# Side-chain replacements in a nanobody directed at an Amycolatopsis DksA C4-type domain-containing protein

The target is a DksA C4-type domain-containing protein from Amycolatopsis, and the sequence used may represent a single domain. The site engaged by the nanobody (VHH) comprises several strand residues, a loop and the helix that follows it.

Target sequence: MGNVIHAEPTDLLAVIRLRRGVVGECRRVSHLVPLPAEGPIPMQLTALCGEIILPSDAEVLNRIGGMPCEACLARQARREYRALR

Starting nanobody sequence: EVQLVESGGGLVQPGGSLRLSCAASGFTFSRYVMGWFRQAPGQEREFVAWIGPDGSGAYYSDSAKGRFTISRDNAKNTVYLQMNSLKPEDTGVYFCAKFNLDPSVLVFSTSWGQGTQVTVSS

Co-folded model of the target and the binder:
Amino acid sequence: MGNVIHAEPTDLLAVIRLRRGVVGECRRVSHLVPLPAEGPIPMQLTALCGEIILPSDAEVLNRIGGMPCEACLARQARREYRALR
Amino acid sequence: EVQLVESGGGLVQPGGSLRLSCAASGFTFSRYVMGWFRQAPGQEREFVAWIGPDGSGAYYSDSAKGRFTISRDNAKNTVYLQMNSLKPEDTGVYFCAKFNLDPSVLVFSTSWGQGTQVTVSS
């Protein structure tokens, strides 16, 4: 009799910036956004800092750079420190 | 194995300067964004600065802007933080950071050094 192994939901942590033209360039910071590993993209994306981003406004980045969202980085650092415990 | 070794911390009076160094090994240094965070006792670790792989694209927290300068020397696998006009609120452990992104699985993570203590007190 085989075991059923459930993969726990694992949030992916994407780097997301608003598309050009949605906000001014000084506000186009890169956010860290948890996304579900499986299933549909939510109607709203919530960055670690709490910023709400519509998927139609989002640009997913495949490299790190540009102006970071400081609050997102602080929240991720806290999460990584807790995981090491 | 990624290793990040910070040095250059110490005790300094308000208004003074320090230069932190982070010697990196175990990865292709010139391919990664590198940076600095800091953590005061009882506080969460906060972003200070990061710099792009080629030494361009430096960005700073509001508290660091105008006083701190991040730089890197890819020939020496070293990232630096020049800290000027230091204030007591700059006191904390300063951590070198390597920023990781795997675009195929969308996993952002950070690799940390062990930190170097900076104390600003009169």
């Amino acid at each position: 009799m085989g075991n059923v192994i459930h993969a726990e939901p694992t949030d992916l942590l994407a780097v997301i910036r608003l598309r050009r033209g949605v906000v001014g360039e000084c506000r186009r910071v890169s956010h860290l956004v948890p996304l579900p590993a499986e299933g549909p993209i939510p109607m709203q994306l919530t960055a670690l800092c709490g910023e709400i981003i519509l998927p139609s406004d989002a640009e997913v980045l495949n490299r790190i750079g540009g102006m970071p969202c400081e609050a997102c980085l602080a929240r991720q650092a806290r999460r990584e420190y807790r995981a090491l415990r | 194995e990624v290793q990040l070794v910070e040095s250059g911390g110490g005790l300094v009076q308000p208004g003074g300067s320090l230069r932190l160094s982070c010697a990196a090994s175990g990865f292709t240094f010139s391919r990664y964004v590198m940076g600095w965070f800091r953590q005061a006792p009882g506080q969460e670790r906060e972003f200070v600065a990061w710099i792009g792989p080629d030494g361009s694209g430096a960005y700073y927290s509001d508290s660091a802007k105008g006083r701190f300068t991040i730089s890197r020397d890819n020939a020496k696998n070293t990232v630096y933080l020049q800290m000027n006009s230091l204030k007591p609120e700059d006191t904390g452990v300063y951590f070198c950071a390597k920023f990781n992104l795997d675009p195929s699985v969308l996993v952002f993570s950070t690799s940390w050094g062990q930190g170097t203590q900076v104390t600003v007190s009169s």

All structures and effects on binding described here are computed, and none has been tested experimentally. Residues are numbered sequentially along each chain, without an antibody numbering scheme.

In the starting design, the binder's framework covers the target's helix and part of the loop, largely through the aromatic residues F37, F47, W50, Y59 and W112. CDR3 reaches all three parts of the site: binder L101 lies on the loop, F108 sits between the strands and helix, and T110 meets target E80 in the helix.

## Y59V+T110N

The combination Y59V+T110N is predicted to be strongly deleterious relative to the starting design. Originally, binder Y59 rests against target G66, M67 and P68, while binder T110 hydrogen-bonds to target E80 through both side chain and backbone. The variant cannot be placed reliably on the target. Loss of the aromatic ring, of the threonine or of both may be responsible.

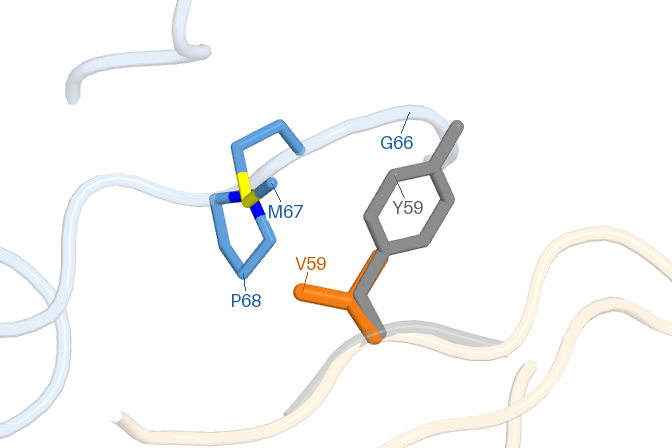
Y59V laid onto the earlier design's pose near target G66, M67 and P68, with the old side chain gray, the new one orange and target residues blue. Here and below, any dashes link polar atoms that lie close in one sampled model; some don't hold up in repeat predictions, and the text doesn't count them.

## T110Y

T110Y is inferior to the starting design by the score. The tyrosine retains the backbone hydrogen bond to target E80, lies along Q76, A77 and E80, and bonds to the backbone of L73, which binder F99 now also touches. However, threonine's side-chain bond to E80 disappears, as does the salt bridge between binder E44 and target R78. The added packing apparently fails to offset these polar losses.

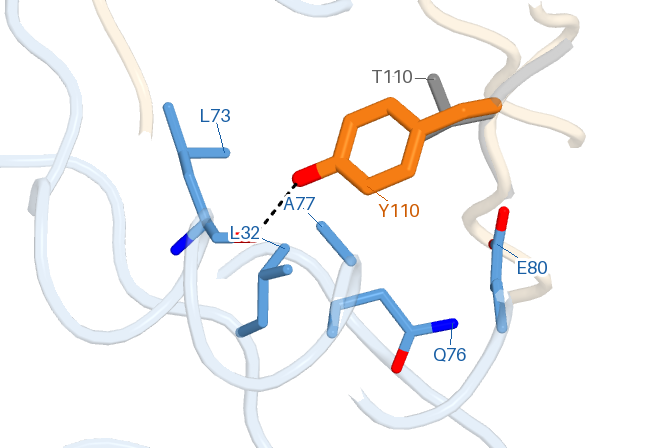
T110Y with target L73, Q76, A77 and E80.

## T110E

Replacement T110E is predicted to be highly deleterious. Where threonine hydrogen-bonds to target E80, glutamate would bring a second negative charge, so repulsion is plausible. The modeled complex is too uncertain to confirm this.

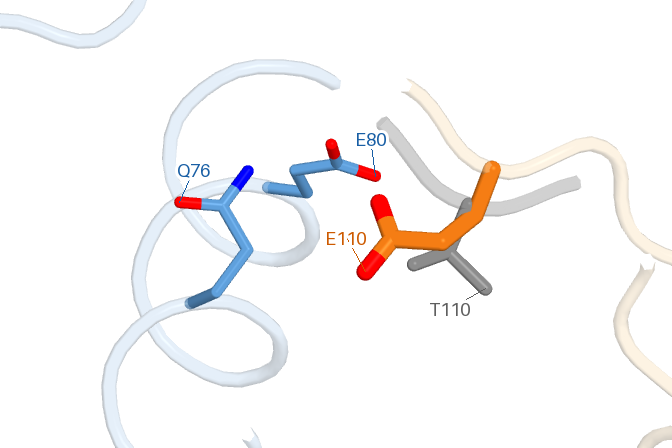
T110E beside target Q76 and E80.

## L106F

In CDR3, L106F is predicted to be approximately neutral. Both residues form a main-chain hydrogen bond with target L13, and phenylalanine adds contacts with target L12, A14 and V60. These contacts bring no evident advantage, and the starting design remains the best design so far.

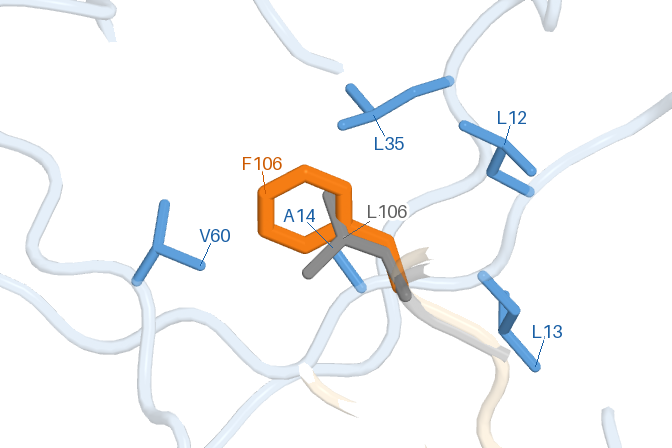
L106F among target L12, L13, A14 and V60.

## T110V

By the score, T110V is inferior to the starting design, and it yields no dependable binding geometry. Valine has nearly the shape of threonine but carries a methyl group in place of the hydroxyl that bonds to target E80. The comparison suggests that the hydroxyl itself contributes.

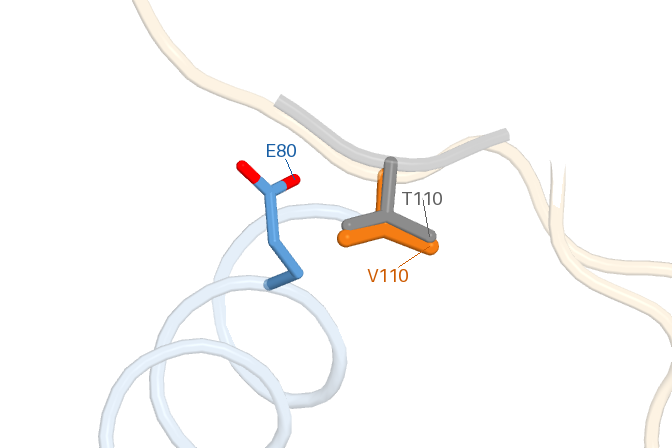
T110V next to target E80.

## W50N+Y59D

A large deleterious effect is predicted for W50N+Y59D. In the starting design, binder W50 covers target I64, G65, P68 and L73 and hydrogen-bonds to the backbone of G66, with binder Y59 against the same loop. Glycine-containing loops expose backbone on which flat rings can rest, and two short polar side chains probably cannot supply that surface. The variant's placement is uncertain, and the two effects cannot be separated.

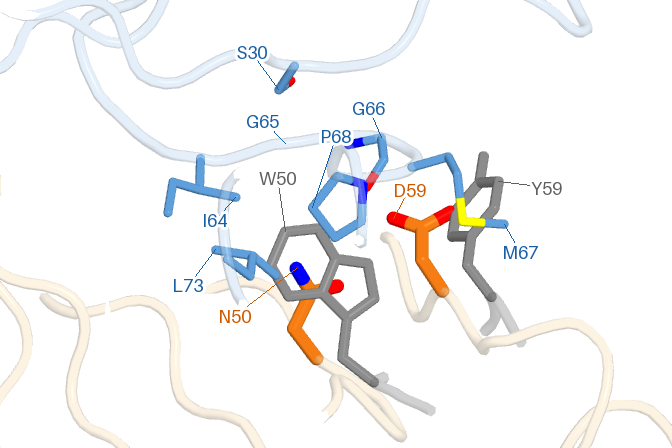
W50N+Y59D with target I64 through P68 and L73.

## T110H

T110H is far inferior by the score. No reliable complex is obtained to show what becomes of threonine's bonds to target E80. Histidine can form hydrogen bonds, so this result, together with that for tyrosine, suggests that the size and geometry of the polar side chain also matter.

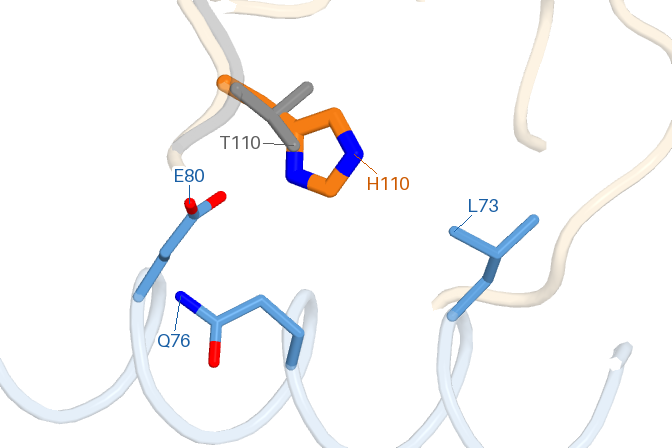
T110H near target L73, Q76 and E80.

## V33T+L101V

The variant V33T+L101V is predicted to be deleterious. Binder V33 and L101 both contact target I64 in the starting design, and L101 also reaches V15, N62 and R63. Making one residue polar and the other shorter may loosen the hydrophobic cover over I64, although the variant has no trustworthy modeled orientation and neither replacement is examined alone.

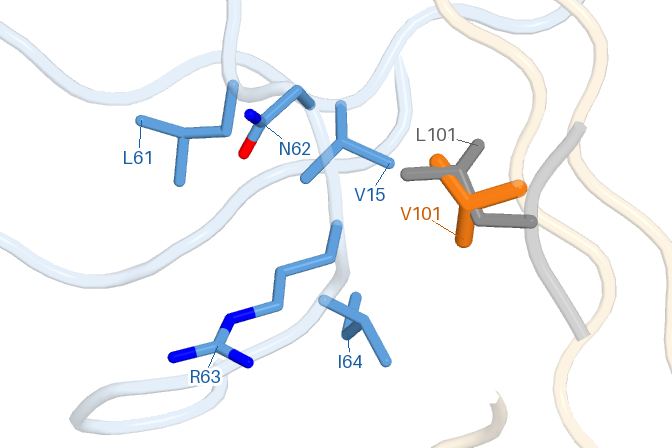
L101V with target V15, N62, R63 and I64.

## G52E+V105T

Together, G52E+V105T are predicted to be beneficial. Binder G52 makes no consistent target contact, whereas glutamate reaches the loop and hydrogen-bonds to the backbone of target G66. Binder V105 only grazes target L12, and the threonine replacing it has no stable partner.

Other contacts shift as well. Binder L106 exchanges its main-chain bond with target L13 for packing against N62, binder V107 meets target L12, and binder Y59 leaves target P68. The new bond from E52 is an attractive explanation, but the gain can only be assigned to the pair. Both replacements are carried forward in the best design so far.

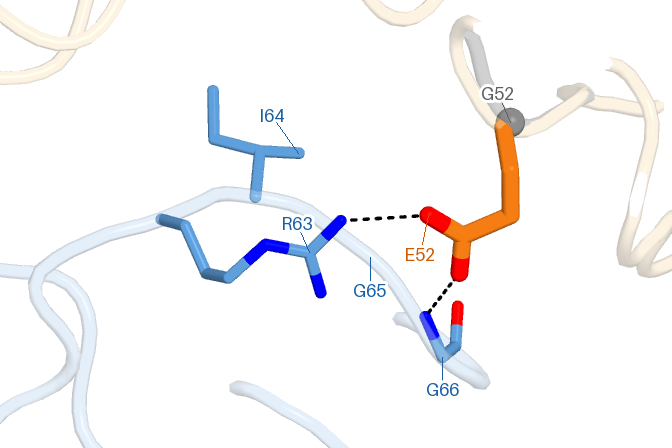
G52E beside target R63, I64, G65 and G66.

## P53G+L101I

On this new background, P53G+L101I is inferior by the score. Glycine gives up proline's marginal contact with target R63, while isoleucine keeps leucine's contacts with target N62, R63 and I64 and adds V15. Elsewhere, binder Y59 regains target P68 and binder T110 bonds to target Q76, but binder F108 loses target L73. That loss, or greater flexibility in CDR2, may outweigh the gains; the contacts do not settle the matter.

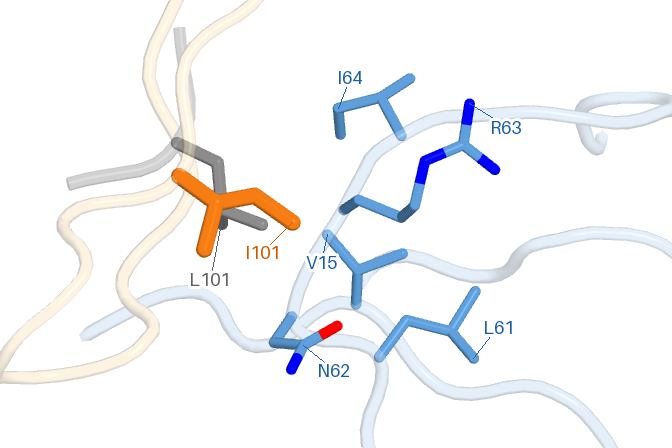
L101I with target V15, N62, R63 and I64.

## V107N

V107N is superior by the score to the best design so far. Asparagine preserves valine's packing against target L12 and adds a hydrogen bond to the backbone of L13, while binder T110 gains a bond to target Q76. An amide is well suited to exposed strand backbone, which probably explains the benefit. V107N is retained alongside G52E+V105T.

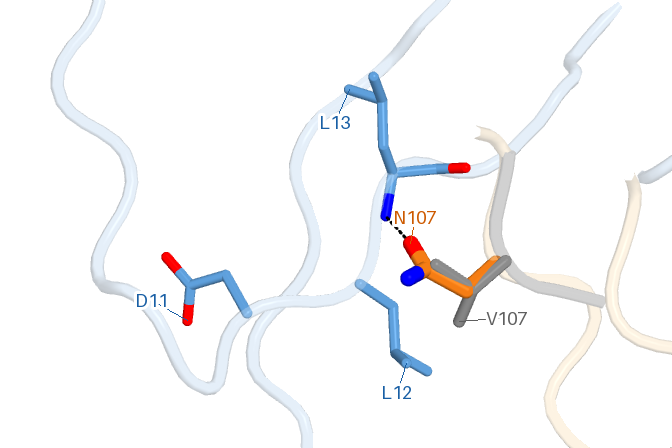
V107N alongside target D11, L12 and L13.

## T105R+F108L

Adding T105R+F108L is predicted to be strongly deleterious. Binder residue 105 only brushes target L12, as either threonine or arginine. Binder F108, in contrast, spans target L13, V15 and L32 in the strands, I64 in the loop, and L73 and Q76 in the helix. Leucine keeps the strand and loop contacts and the main-chain bond with L13 but falls short of the helix. This is the likelier cause, although a contribution from arginine cannot be excluded.

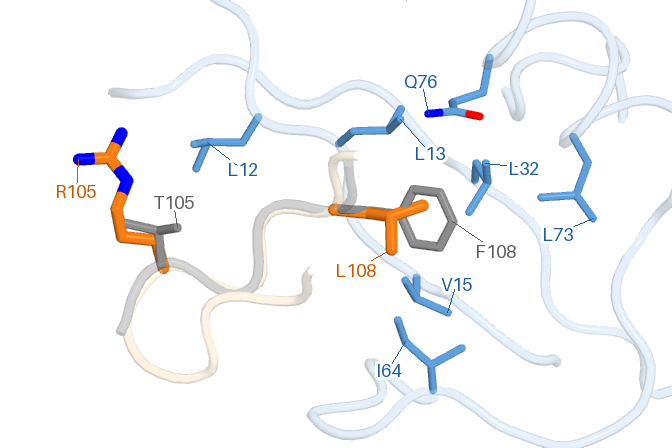
T105R+F108L with target L12, L13, V15, L32, I64, L73 and Q76.

## F108N

The single replacement F108N is far inferior to the best design so far by the score, and its position on the target is unresolved. A small amide is presumably a poor substitute for a ring surrounded mainly by leucine, valine and isoleucine. Here the penalty is attributable to binder position 108 alone.

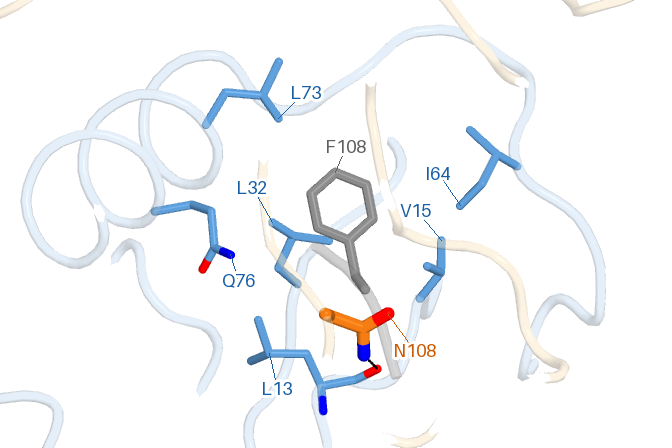
F108N among target L13, V15, L32, I64, L73 and Q76.

## N107V+T110N

For N107V+T110N, the predicted effect is severely deleterious. Valine still touches target L12 but lacks the hydrogen bond to L13. Asparagine at binder position 110 keeps the backbone bond to target E80 but loses threonine's bond to Q76. A new contact between binder F99 and target I64 does not compensate. Since N107V reverses a favorable replacement, it probably bears part of the cost, and the share of T110N is unknown.

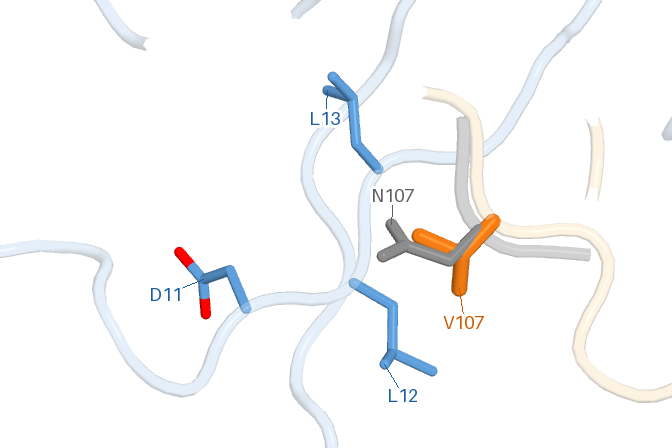
N107V alongside target D11, L12 and L13.

## N107F

N107F is predicted to be deleterious. Like valine, phenylalanine lies against target L12 but cannot reproduce asparagine's side-chain bond to the L13 backbone. This supports the inference that hydrogen bonding is worth more here than hydrophobic surface.

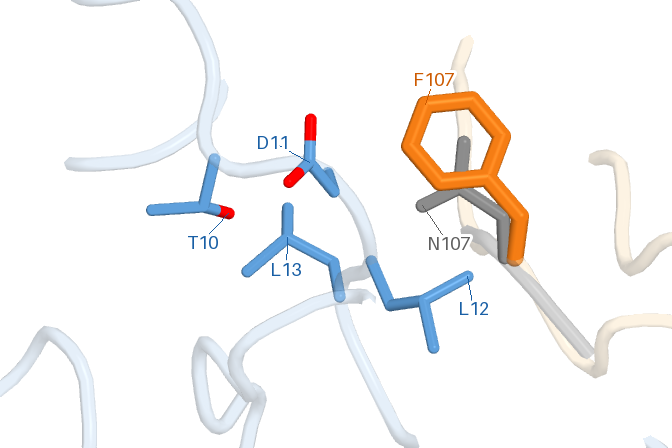
N107F near target T10, D11, L12 and L13.

## L101M+N107W

By the score, L101M+N107W is greatly inferior to the best design so far. Methionine maintains the contacts with target N62, R63 and I64 and adds V15. Tryptophan spreads over target L12, L13, A14 and L35 but forfeits the hydrogen bond to L13. Binder F99 also gains target I64, while binder E52 loses its packing against target G65. The missing hydrogen bond fits the other results at position 107, though either replacement could contribute.

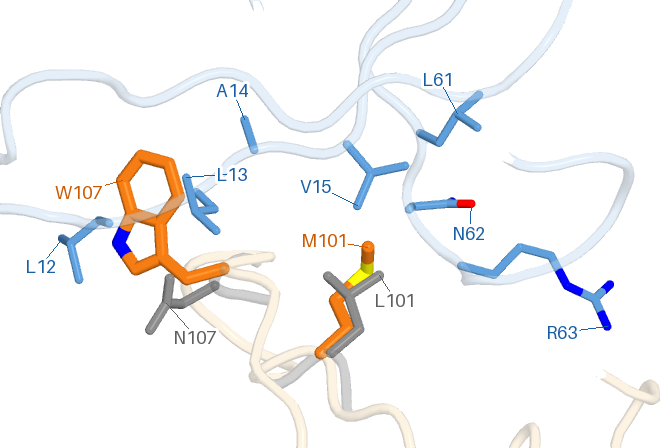
L101M+N107W with target L12 through V15 and L61 through R63.

## The interface of G52E+V105T+V107N

The best design overall carries G52E+V105T+V107N. It is far superior to the starting design by the score, and its interface is modeled with confidence.

Final nanobody sequence: EVQLVESGGGLVQPGGSLRLSCAASGFTFSRYVMGWFRQAPGQEREFVAWIEPDGSGAYYSDSAKGRFTISRDNAKNTVYLQMNSLKPEDTGVYFCAKFNLDPSTLNFSTSWGQGTQVTVSS

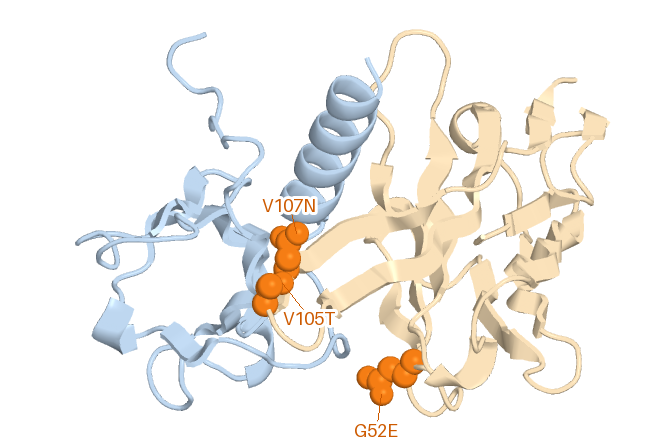
The whole final complex, with the target pale blue, the binder pale orange and the side chains introduced by G52E+V105T+V107N as orange spheres.

The predictions favor a binder that covers the target's hydrophobic center with aromatic side chains and makes specific hydrogen bonds around it. Binder F108 has the clearest support, bridging the strands, loop and helix. Binder W50 and Y59 supply rings against the target loop, and V33 and L101 supply aliphatic cover for target I64, although the evidence for these comes from paired replacements. Framework F37, F47 and W112 contact the helix but are not varied.

Among the polar positions, the predictions favor asparagine at binder 107 for the backbone of target L13, and threonine at 110 for target Q76 and E80. Glutamate at binder 52, which reaches the backbone of target G66, is favored in combination with threonine at 105.

The changes to avoid are smaller or polar substitutes for the central aromatics, hydrophobic residues at 107, and acidic, bulky or nonpolar residues at 110. Additional contact alone is a poor guide: variants with larger rings at 106, 107 or 110 can touch more of the target without any predicted gain in binding.